Researcher: The binder covers a mostly helical surface of its target, where hydrophobic side chains lie between charged ones. The target is a Fic family protein from a Candidatus Woesearchaeota archaeon, possibly a single domain of it, and the design is an 82-residue minibinder.

Target: MLTKQDIIEVNKEFDKGRIVNEGSLDFAISSVRKTKDWVTQLAYILRAIIVDHVFEEGNKRTAAALFVGYCKVHKRAYDNYKLELLIRDLILKNITDIAEIRTRIKDAIV

Starting binder: DLTEDDVVDIIDELVEEKGKSPKEVFKELAEMIRSGEIDVSDVDIKFVAAIVFIFLAFYGRFTPEEKKEAGELNREFREEFS

The predicted pose of the binder on its target:
């Protein structure tokens, strides 16, 4: 199970790991701990990073890496175009509903 | 030509099937790249490094200290081959 520090370390591959919205990250991690459904876990993480803009920089790259990492751990292929569309839509449409985010994640999984 | 997915598959084998430590994973991957066994010239190495770390974090058999070391080694690996 990924911890808060693990997500910070992922962002450090693209930027500095500097958190500008710690409350949203803490809520996402708390929510991840409450479910074993990895798609739901990923939905909370993507919402925090993309919609709530948890890091100073590198949020899109961090979210994409976490999406791909979750898929690989769970042995699922994904559609790169639909992943790009998912990230774009979370930003542009300000999607905060976890069920909607879960649906869009499932749409990107092959 | 190697993809990000291919690198992740190699790492999955090293950890899951062969029980390699984070240090051993980076050493063996670096040797494969240096020898030309794998070619990462068209690969986004920062993205691969992030995925490698996520994989290692998920396996749960590494101590917090080992995960911190893996993150440091991963960034050193990225710098060597970027």
């Amino acid at each position: 199970m990924l911890t808060k520090q693990d997500i910070i370390e992922v962002n450090k591959e693209f930027d500095k790991g500097r958190i500008v919205n710690e409350g949203s990250l803490d809520f996402a991690i708390s929510s991840v701990r409450k479910t074993k459904d990895w798609v739901t876990q990923l939905a909370y993480i993507l919402r925090a990073i993309i919609v709530d803009h948890v890091f100073e920089e590198g949020n899109k790259r961090t979210a994409a890496a976490l999406f791909v990492g979750y898929c690989k751990v769970h042995k699922r292929a994904y559609d790169n175009y639909k992943l790009e569309l998912l990230i774009r839509d979370l930003i542009l449409k300000n999607i905060t509903d976890i069920a909607e985010i879960r649906t869009r994640i499932k749409d990107a999984i092959v | 030509d190697l993809t990000e997915d291919d690198v992740v598959d190699i790492i999955d084998e090293l950890v899951e099937e062969k029980g390699k430590s984070p240090k051993e994973v980076f050493k063996e991957l670096a040797e494969m790249i240096r020898s030309g066994e794998i070619d990462v010239s068209d690969v986004d190495i920062k993205f691969v490094a992030a995925i490698v770390f996520i994989f290692l974090a998920f396996y749960g058999r590494f101590t917090p200290e080992e995960k911190k070391e893996a993150g440091e080694l991963n960034r050193e690996f990225r710098e060597e081959f970027s």

Modeller: Every structure and outcome here is computed, and none is backed by experiment. The binder's third helix lies across target Val10, Phe14, Ala65, Val68 and Val73. Its first helix reaches target Lys72 and Lys75, and its fourth meets Asp6, Glu9 and Glu13. Each mutant is compared with the template, the best design so far.

Researcher: Is Phe58→Leu bad news for predicted binding?

Modeller: Neither good nor bad, so the template stays. At this third-helix position, leucine touches target Leu2, Tyr70 and Val73 just as phenylalanine does, although binder Ala57 loses contact with target Asp6. An aromatic ring seems unnecessary here.

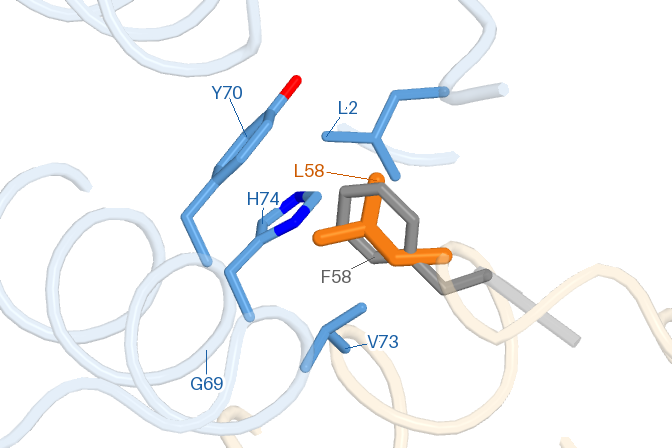
Phe58→Leu beside target Leu2, Tyr70 and Val73, with the old side chain gray, the new one orange and target residues blue. Here and below, any dashes link polar atoms that lie close in one sampled model; the text goes by what most predictions agree on, which may be fewer bonds.

Researcher: Is Asp5→Tyr a favourable change in the model?

Modeller: It is neutral, and is not kept. The first-helix aspartate forms a salt bridge with target Lys72, whereas tyrosine rests against target Val68, Tyr78 and Asn80. The new packing may offset the lost charge pair.

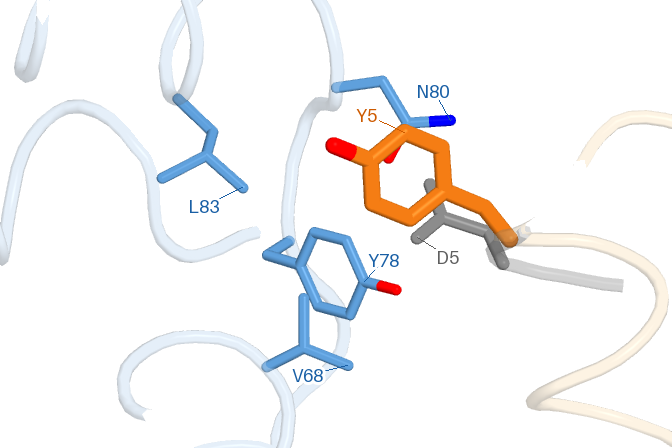
Asp5→Tyr near target Val68, Tyr78 and Asn80, with the old binder laid onto the new pose.

Researcher: Is the Asp44→Val mutant predicted to bind worse than the template?

Modeller: Yes, worse. Asp44 sits in a binder loop and pairs with target Arg61. Valine cannot balance that charge, and the mutant has no reliable docked structure, which suggests the salt bridge helps position the binder.

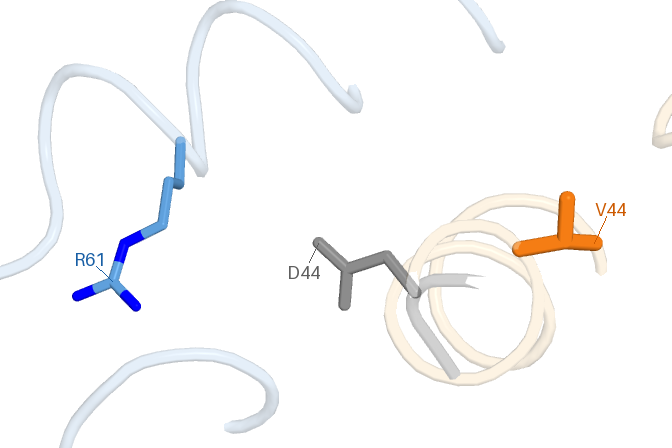
Asp44→Val beside target Arg61.

Researcher: Is Ala50→Asn expected to enhance or reduce affinity?

Modeller: It is expected to reduce it. The small alanine on the third helix fits against target Glu13 and Phe14. With asparagine, the binder's placement becomes uncertain, plausibly because the larger side chain lacks room.

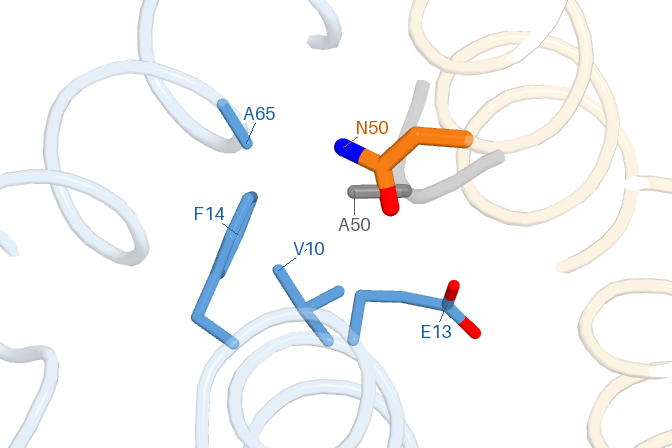
Ala50→Asn among target Val10, Glu13, Phe14 and Ala65.

Researcher: State whether Asn74→Glu is favourable or unfavourable in the prediction.

Modeller: Unfavourable. Asn74, on the fourth helix, hydrogen-bonds to target Glu13. Glutamate would bring a negative charge toward another, so repulsion is a reasonable guess, but the modelled complex is too uncertain to show it.

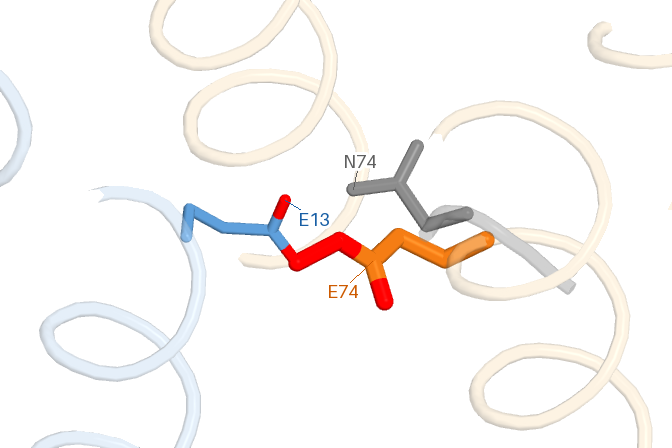
Asn74→Glu beside target Glu13.

Researcher: Does Phe58→Val spell trouble for modelled binding?

Modeller: Yes, it does. The contacts with target Leu2, Tyr70 and Val73 give way to a complex with no dependable arrangement. Since leucine is tolerated, valine is probably too short for this patch, and its branching next to the backbone also suits a helix less well.

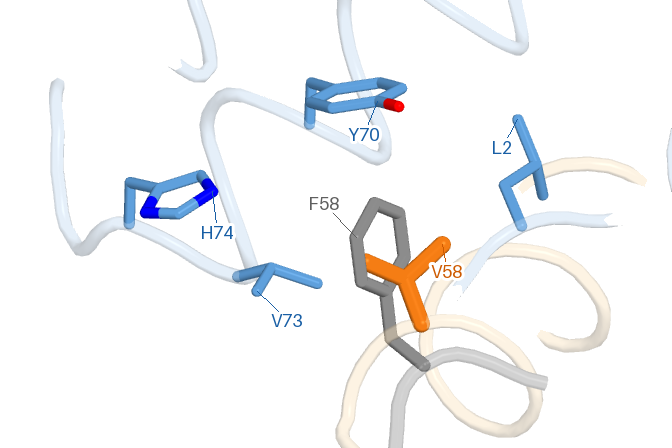
Phe58→Val near target Leu2, Tyr70, Val73 and His74.

Researcher: Do the predictions count Ile54→Val as favourable?

Modeller: No, unfavourable. Ile54, on the third helix, nestles among target Val10, Ala65, Leu66 and Gly69. Valine is just one carbon smaller, yet the binder no longer docks convincingly. Alanine and glycine leave a hollow on the target that seems to need isoleucine's full length.

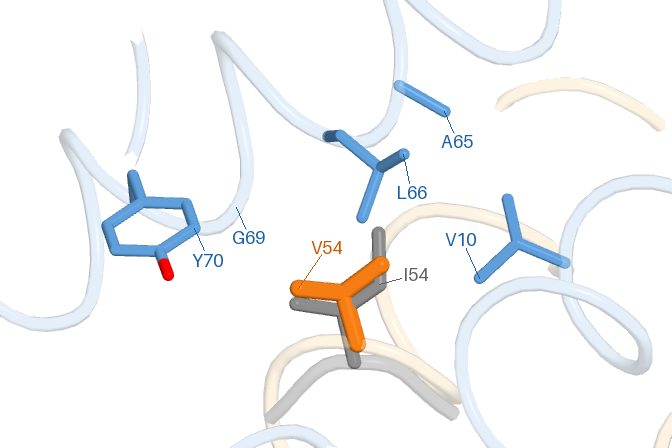
Ile54→Val among target Val10, Ala65, Leu66 and Gly69.

Researcher: Does the Phe55→Ile mutant fall below the template in predicted binding?

Modeller: No, it is better, and becomes the template. The third-helix phenylalanine lies against target Lys72 and Val73, while isoleucine only grazes them. Less contact does not itself explain a gain, though a smaller side chain might let the neighbouring residues settle more comfortably.

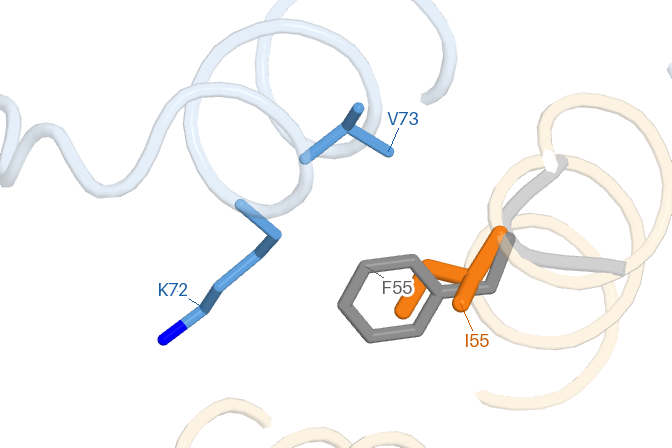
Phe55→Ile beside target Lys72 and Val73.

Researcher: Should we expect Phe47→Met to raise or lower affinity?

Modeller: Neither, so phenylalanine stays. From the third helix, its ring covers target Phe14, Ala64, Ala65 and Val68. Methionine keeps Phe14 and Ala65 and reaches Arg61 in place of the others. A flexible hydrophobic chain apparently serves about as well.

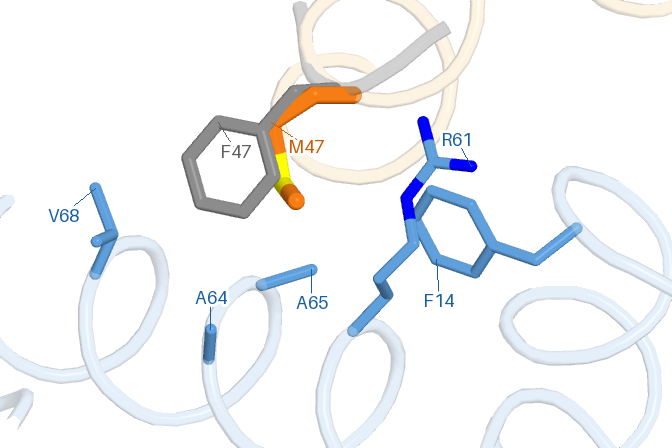
Phe47→Met among target Phe14, Arg61, Ala64, Ala65 and Val68.

Researcher: Is Glu16→Asp favourable or unfavourable for computed binding?

Modeller: It looks neutral, and is not carried forward. Both acids form a salt bridge from the first helix to target Lys75, whose long side chain can presumably adjust to the shorter partner. Binder Tyr59 gains a hydrogen bond to the same lysine, without evident benefit.

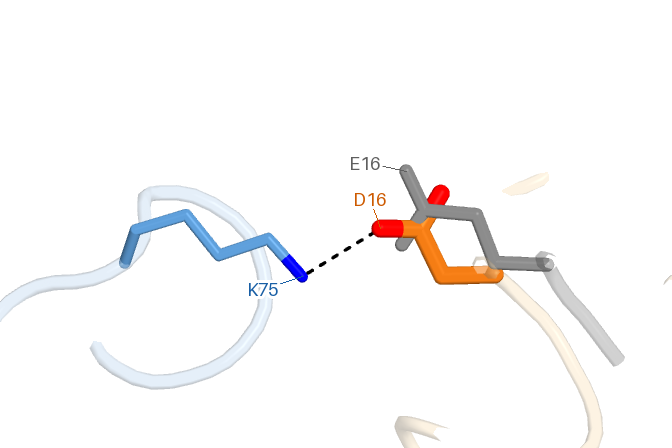
Glu16→Asp beside target Lys75.

Researcher: Is Glu16→Lys bad news in the model?

Modeller: No, nor good news, and the template is unchanged. The salt bridge is replaced by a positive charge close to target Lys75. If even charge reversal is tolerated, this pairing probably contributes little.

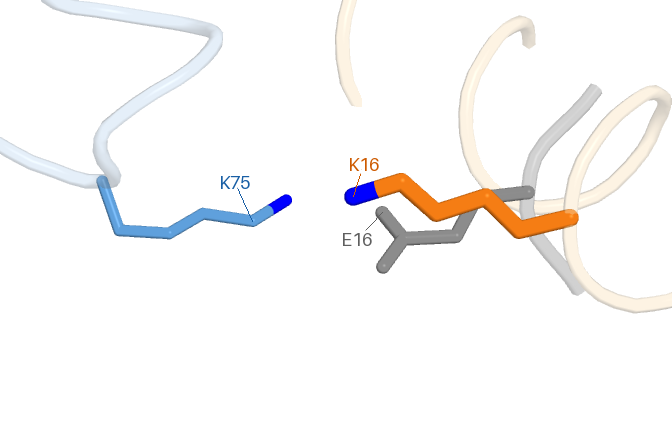
Glu16→Lys beside target Lys75.

Researcher: Is Phe47→Tyr predicted to help binding?

Modeller: It neither helps nor harms, and is left out. Tyrosine keeps target Ala64 and Ala65 and hydrogen-bonds to the Ala64 backbone, but gives up Phe14 and Val68. Binder Ile55 also moves against target Lys72. As with methionine, the gains and losses appear to balance.

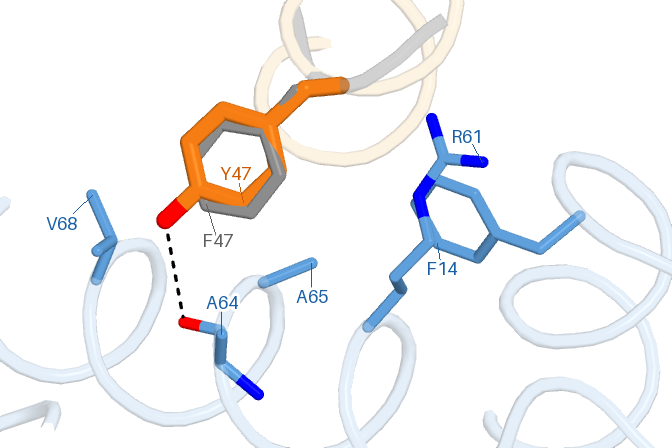
Phe47→Tyr among target Phe14, Arg61, Ala64, Ala65 and Val68.

Researcher: Is the Phe53→His mutant a weaker predicted binder than the template?

Modeller: No, it is far better, and is the new template. Phe53 on the third helix lies against target Asp6, Glu9 and Val10, a largely acidic setting for a nonpolar ring. Histidine instead touches and hydrogen-bonds to target Glu13, and a ring that can donate hydrogen bonds plausibly suits these acids better.

Binder Ile54 also gains target Leu2. The improvement comes despite binder Lys46 leaving target Phe14, Lys67 losing its salt bridge to Asp6, and Asn74 losing its hydrogen bond to Glu13.

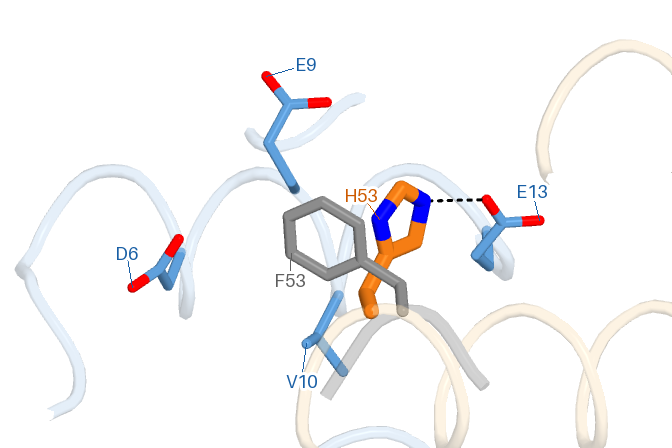
Phe53→His among target Asp6, Glu9, Val10 and Glu13.

Researcher: Is Ala70→Val expected to strengthen or weaken binding?

Modeller: To weaken it greatly. Neither residue at this fourth-helix position makes lasting contact with the target. Binder Lys46 and Asn74 regain target Phe14 and Glu13, while binder Asp5 loses a hydrogen bond to target Tyr78. Those shifts hardly explain so large a drop, and valine may instead disturb the binder's own helix packing.

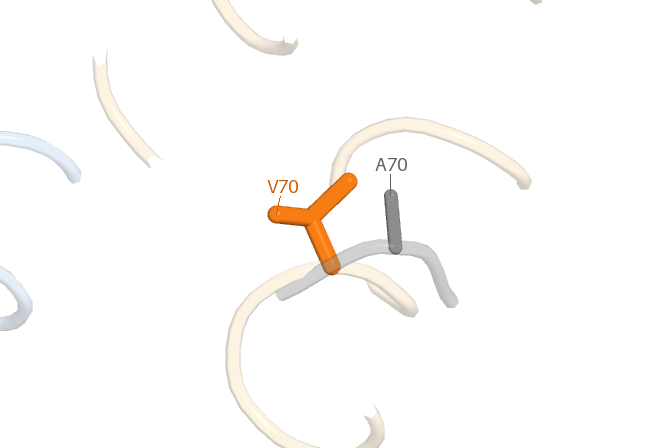
Ala70→Val with the old binder laid onto the new pose and no target residue close enough to be drawn.

Researcher: Which way does the prediction go for Ala50→Met, favourable or unfavourable?

Modeller: Strongly unfavourable. Alanine's close fit against target Glu13 and Phe14 is replaced by a complex the model cannot place with confidence. Nonpolar methionine suffers as polar asparagine does, which points to size as the problem.

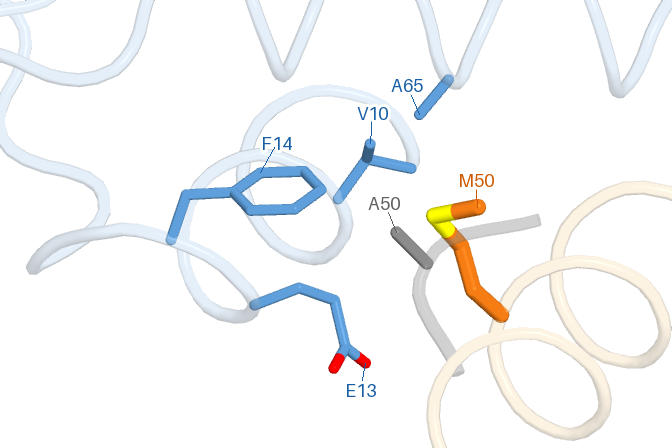
Ala50→Met among target Val10, Glu13, Phe14 and Ala65.

Researcher: Is Ala50→Leu a setback for predicted binding?

Modeller: Yes, a large one. Leucine keeps target Glu13 and Phe14 and adds Ala65, but the interface rearranges. Binder Glu4 gains contact with target Lys72, and Ala57 and Lys67 with Asp6. Meanwhile binder Phe47 loses target Phe14, Asp5 its hydrogen bond to Tyr78, and Asp9 its salt bridge to Lys72. The extra bulk seems to push the binder out of its preferred seat.

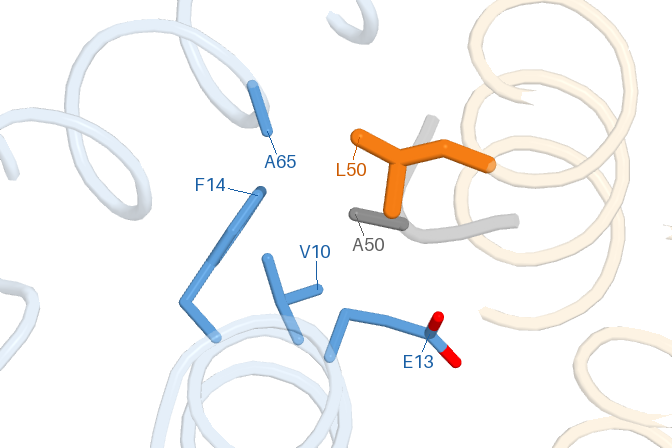
Ala50→Leu among target Val10, Glu13, Phe14 and Ala65.

Researcher: Does the model favour Asp12→Leu?

Modeller: Yes, it is favourable, and this mutant becomes the template. The first-helix aspartate forms a salt bridge with target Lys75, whereas leucine has no consistent target partner, and binder Ile54 loses target Leu2. The contacts do not explain the gain. Leucine is a better helix former than aspartate, so it may steady the binder itself.

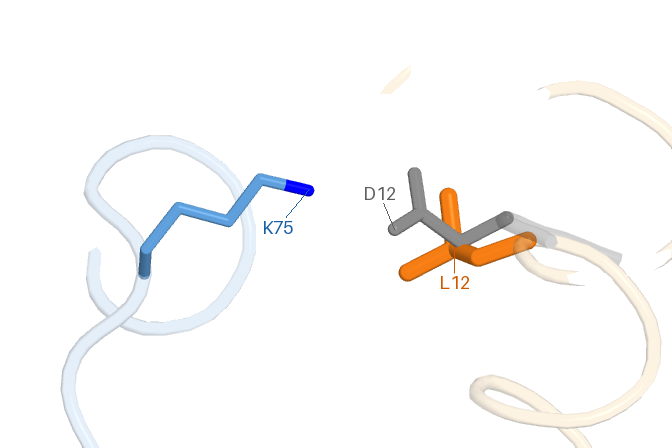
Asp12→Leu near target Lys75.

Researcher: Is the Asn74→Ser mutant worse than the template in modelled binding?

Modeller: Yes, far worse. In this template Asn74 has no persistent target contact, and serine hydrogen-bonds to target Glu13. Binder Ala49, Ala57 and Phe58 also gain target Glu13, Asp6 and His74, respectively. However, binder His53 loses the hydrogen bond it now makes to target Asp6, and Ile55 leaves Lys72. The new bond may come at the price of a poorer overall fit.

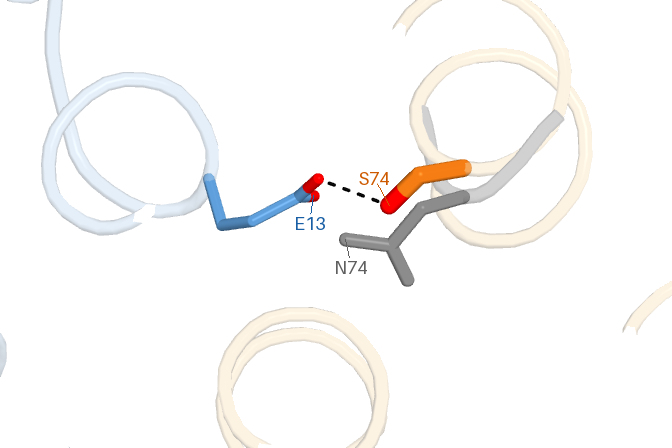
Asn74→Ser beside target Glu13, with the old binder laid onto the new pose.

Researcher: Is Ala49→Gly expected to be affinity-enhancing or affinity-reducing?

Modeller: Sharply reducing, by the prediction. Both residues merely brush target Glu13 from the third helix. Binder Ala57 gains target Asp6 and Asn74 hydrogen-bonds to Glu13, while Ile55 loses Lys72. These changes explain little, but glycine's flexibility could loosen the helix that carries most of the interface.

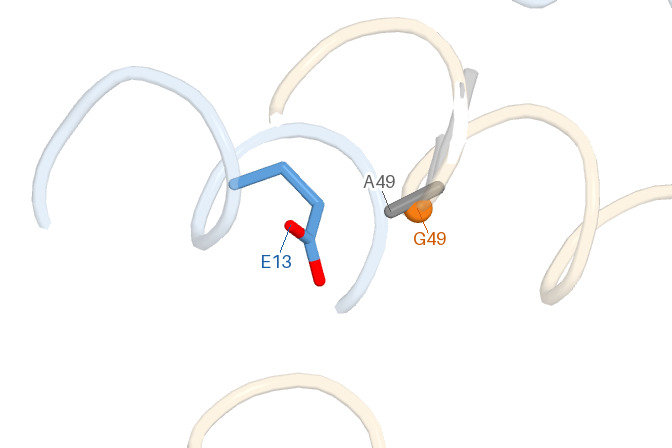
Ala49→Gly beside target Glu13.

Researcher: Which design comes out best overall?

Modeller: The one carrying Phe55→Ile, Phe53→His and Asp12→Leu. Its predicted binding is far better than that of the starting design, and its interface is modelled with confidence.

Final binder: DLTEDDVVDIILELVEEKGKSPKEVFKELAEMIRSGEIDVSDVDIKFVAAIVHIILAFYGRFTPEEKKEAGELNREFREEFS

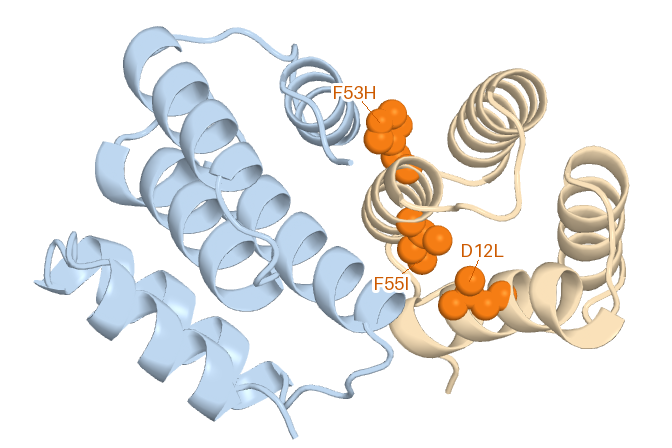
The whole final complex, with the target pale blue, the binder pale orange and the side chains that differ from the start as orange spheres.

Researcher: What does this target want from a binder?

Modeller: The predictions favour a closely fitted, mostly hydrophobic third helix. Binder Ile54 fills the hollow by target Val10, Ala65, Leu66 and Gly69, and Ile51 meets Val68. Position 58 needs the reach of phenylalanine or leucine toward target Leu2, Tyr70 and Val73, while position 47 accepts phenylalanine, methionine or tyrosine over Ala65. Position 50 does best as alanine against target Glu13 and Phe14, and position 55 prefers isoleucine to phenylalanine beside Lys72.

Around that core, the predictions favour histidine at binder position 53, which in the final model hydrogen-bonds to target Asp6 and lies against Glu9 and Val10. They also favour keeping Asp44 paired with target Arg61. Binder Asp5 and Asp9 pair with target Lys72, and Arg78 with Glu13, but not every charge pair matters: the salt bridges to target Lys75 look dispensable, and position 12 does better as leucine.

The predictions argue against enlarging binder Ala50, shortening positions 54 or 58 to valine, and replacing Asp44 with valine or Asn74 with glutamate or serine. They also warn against glycine at 49 and valine at 70, where residues with little or no target contact may still support the binder's shape.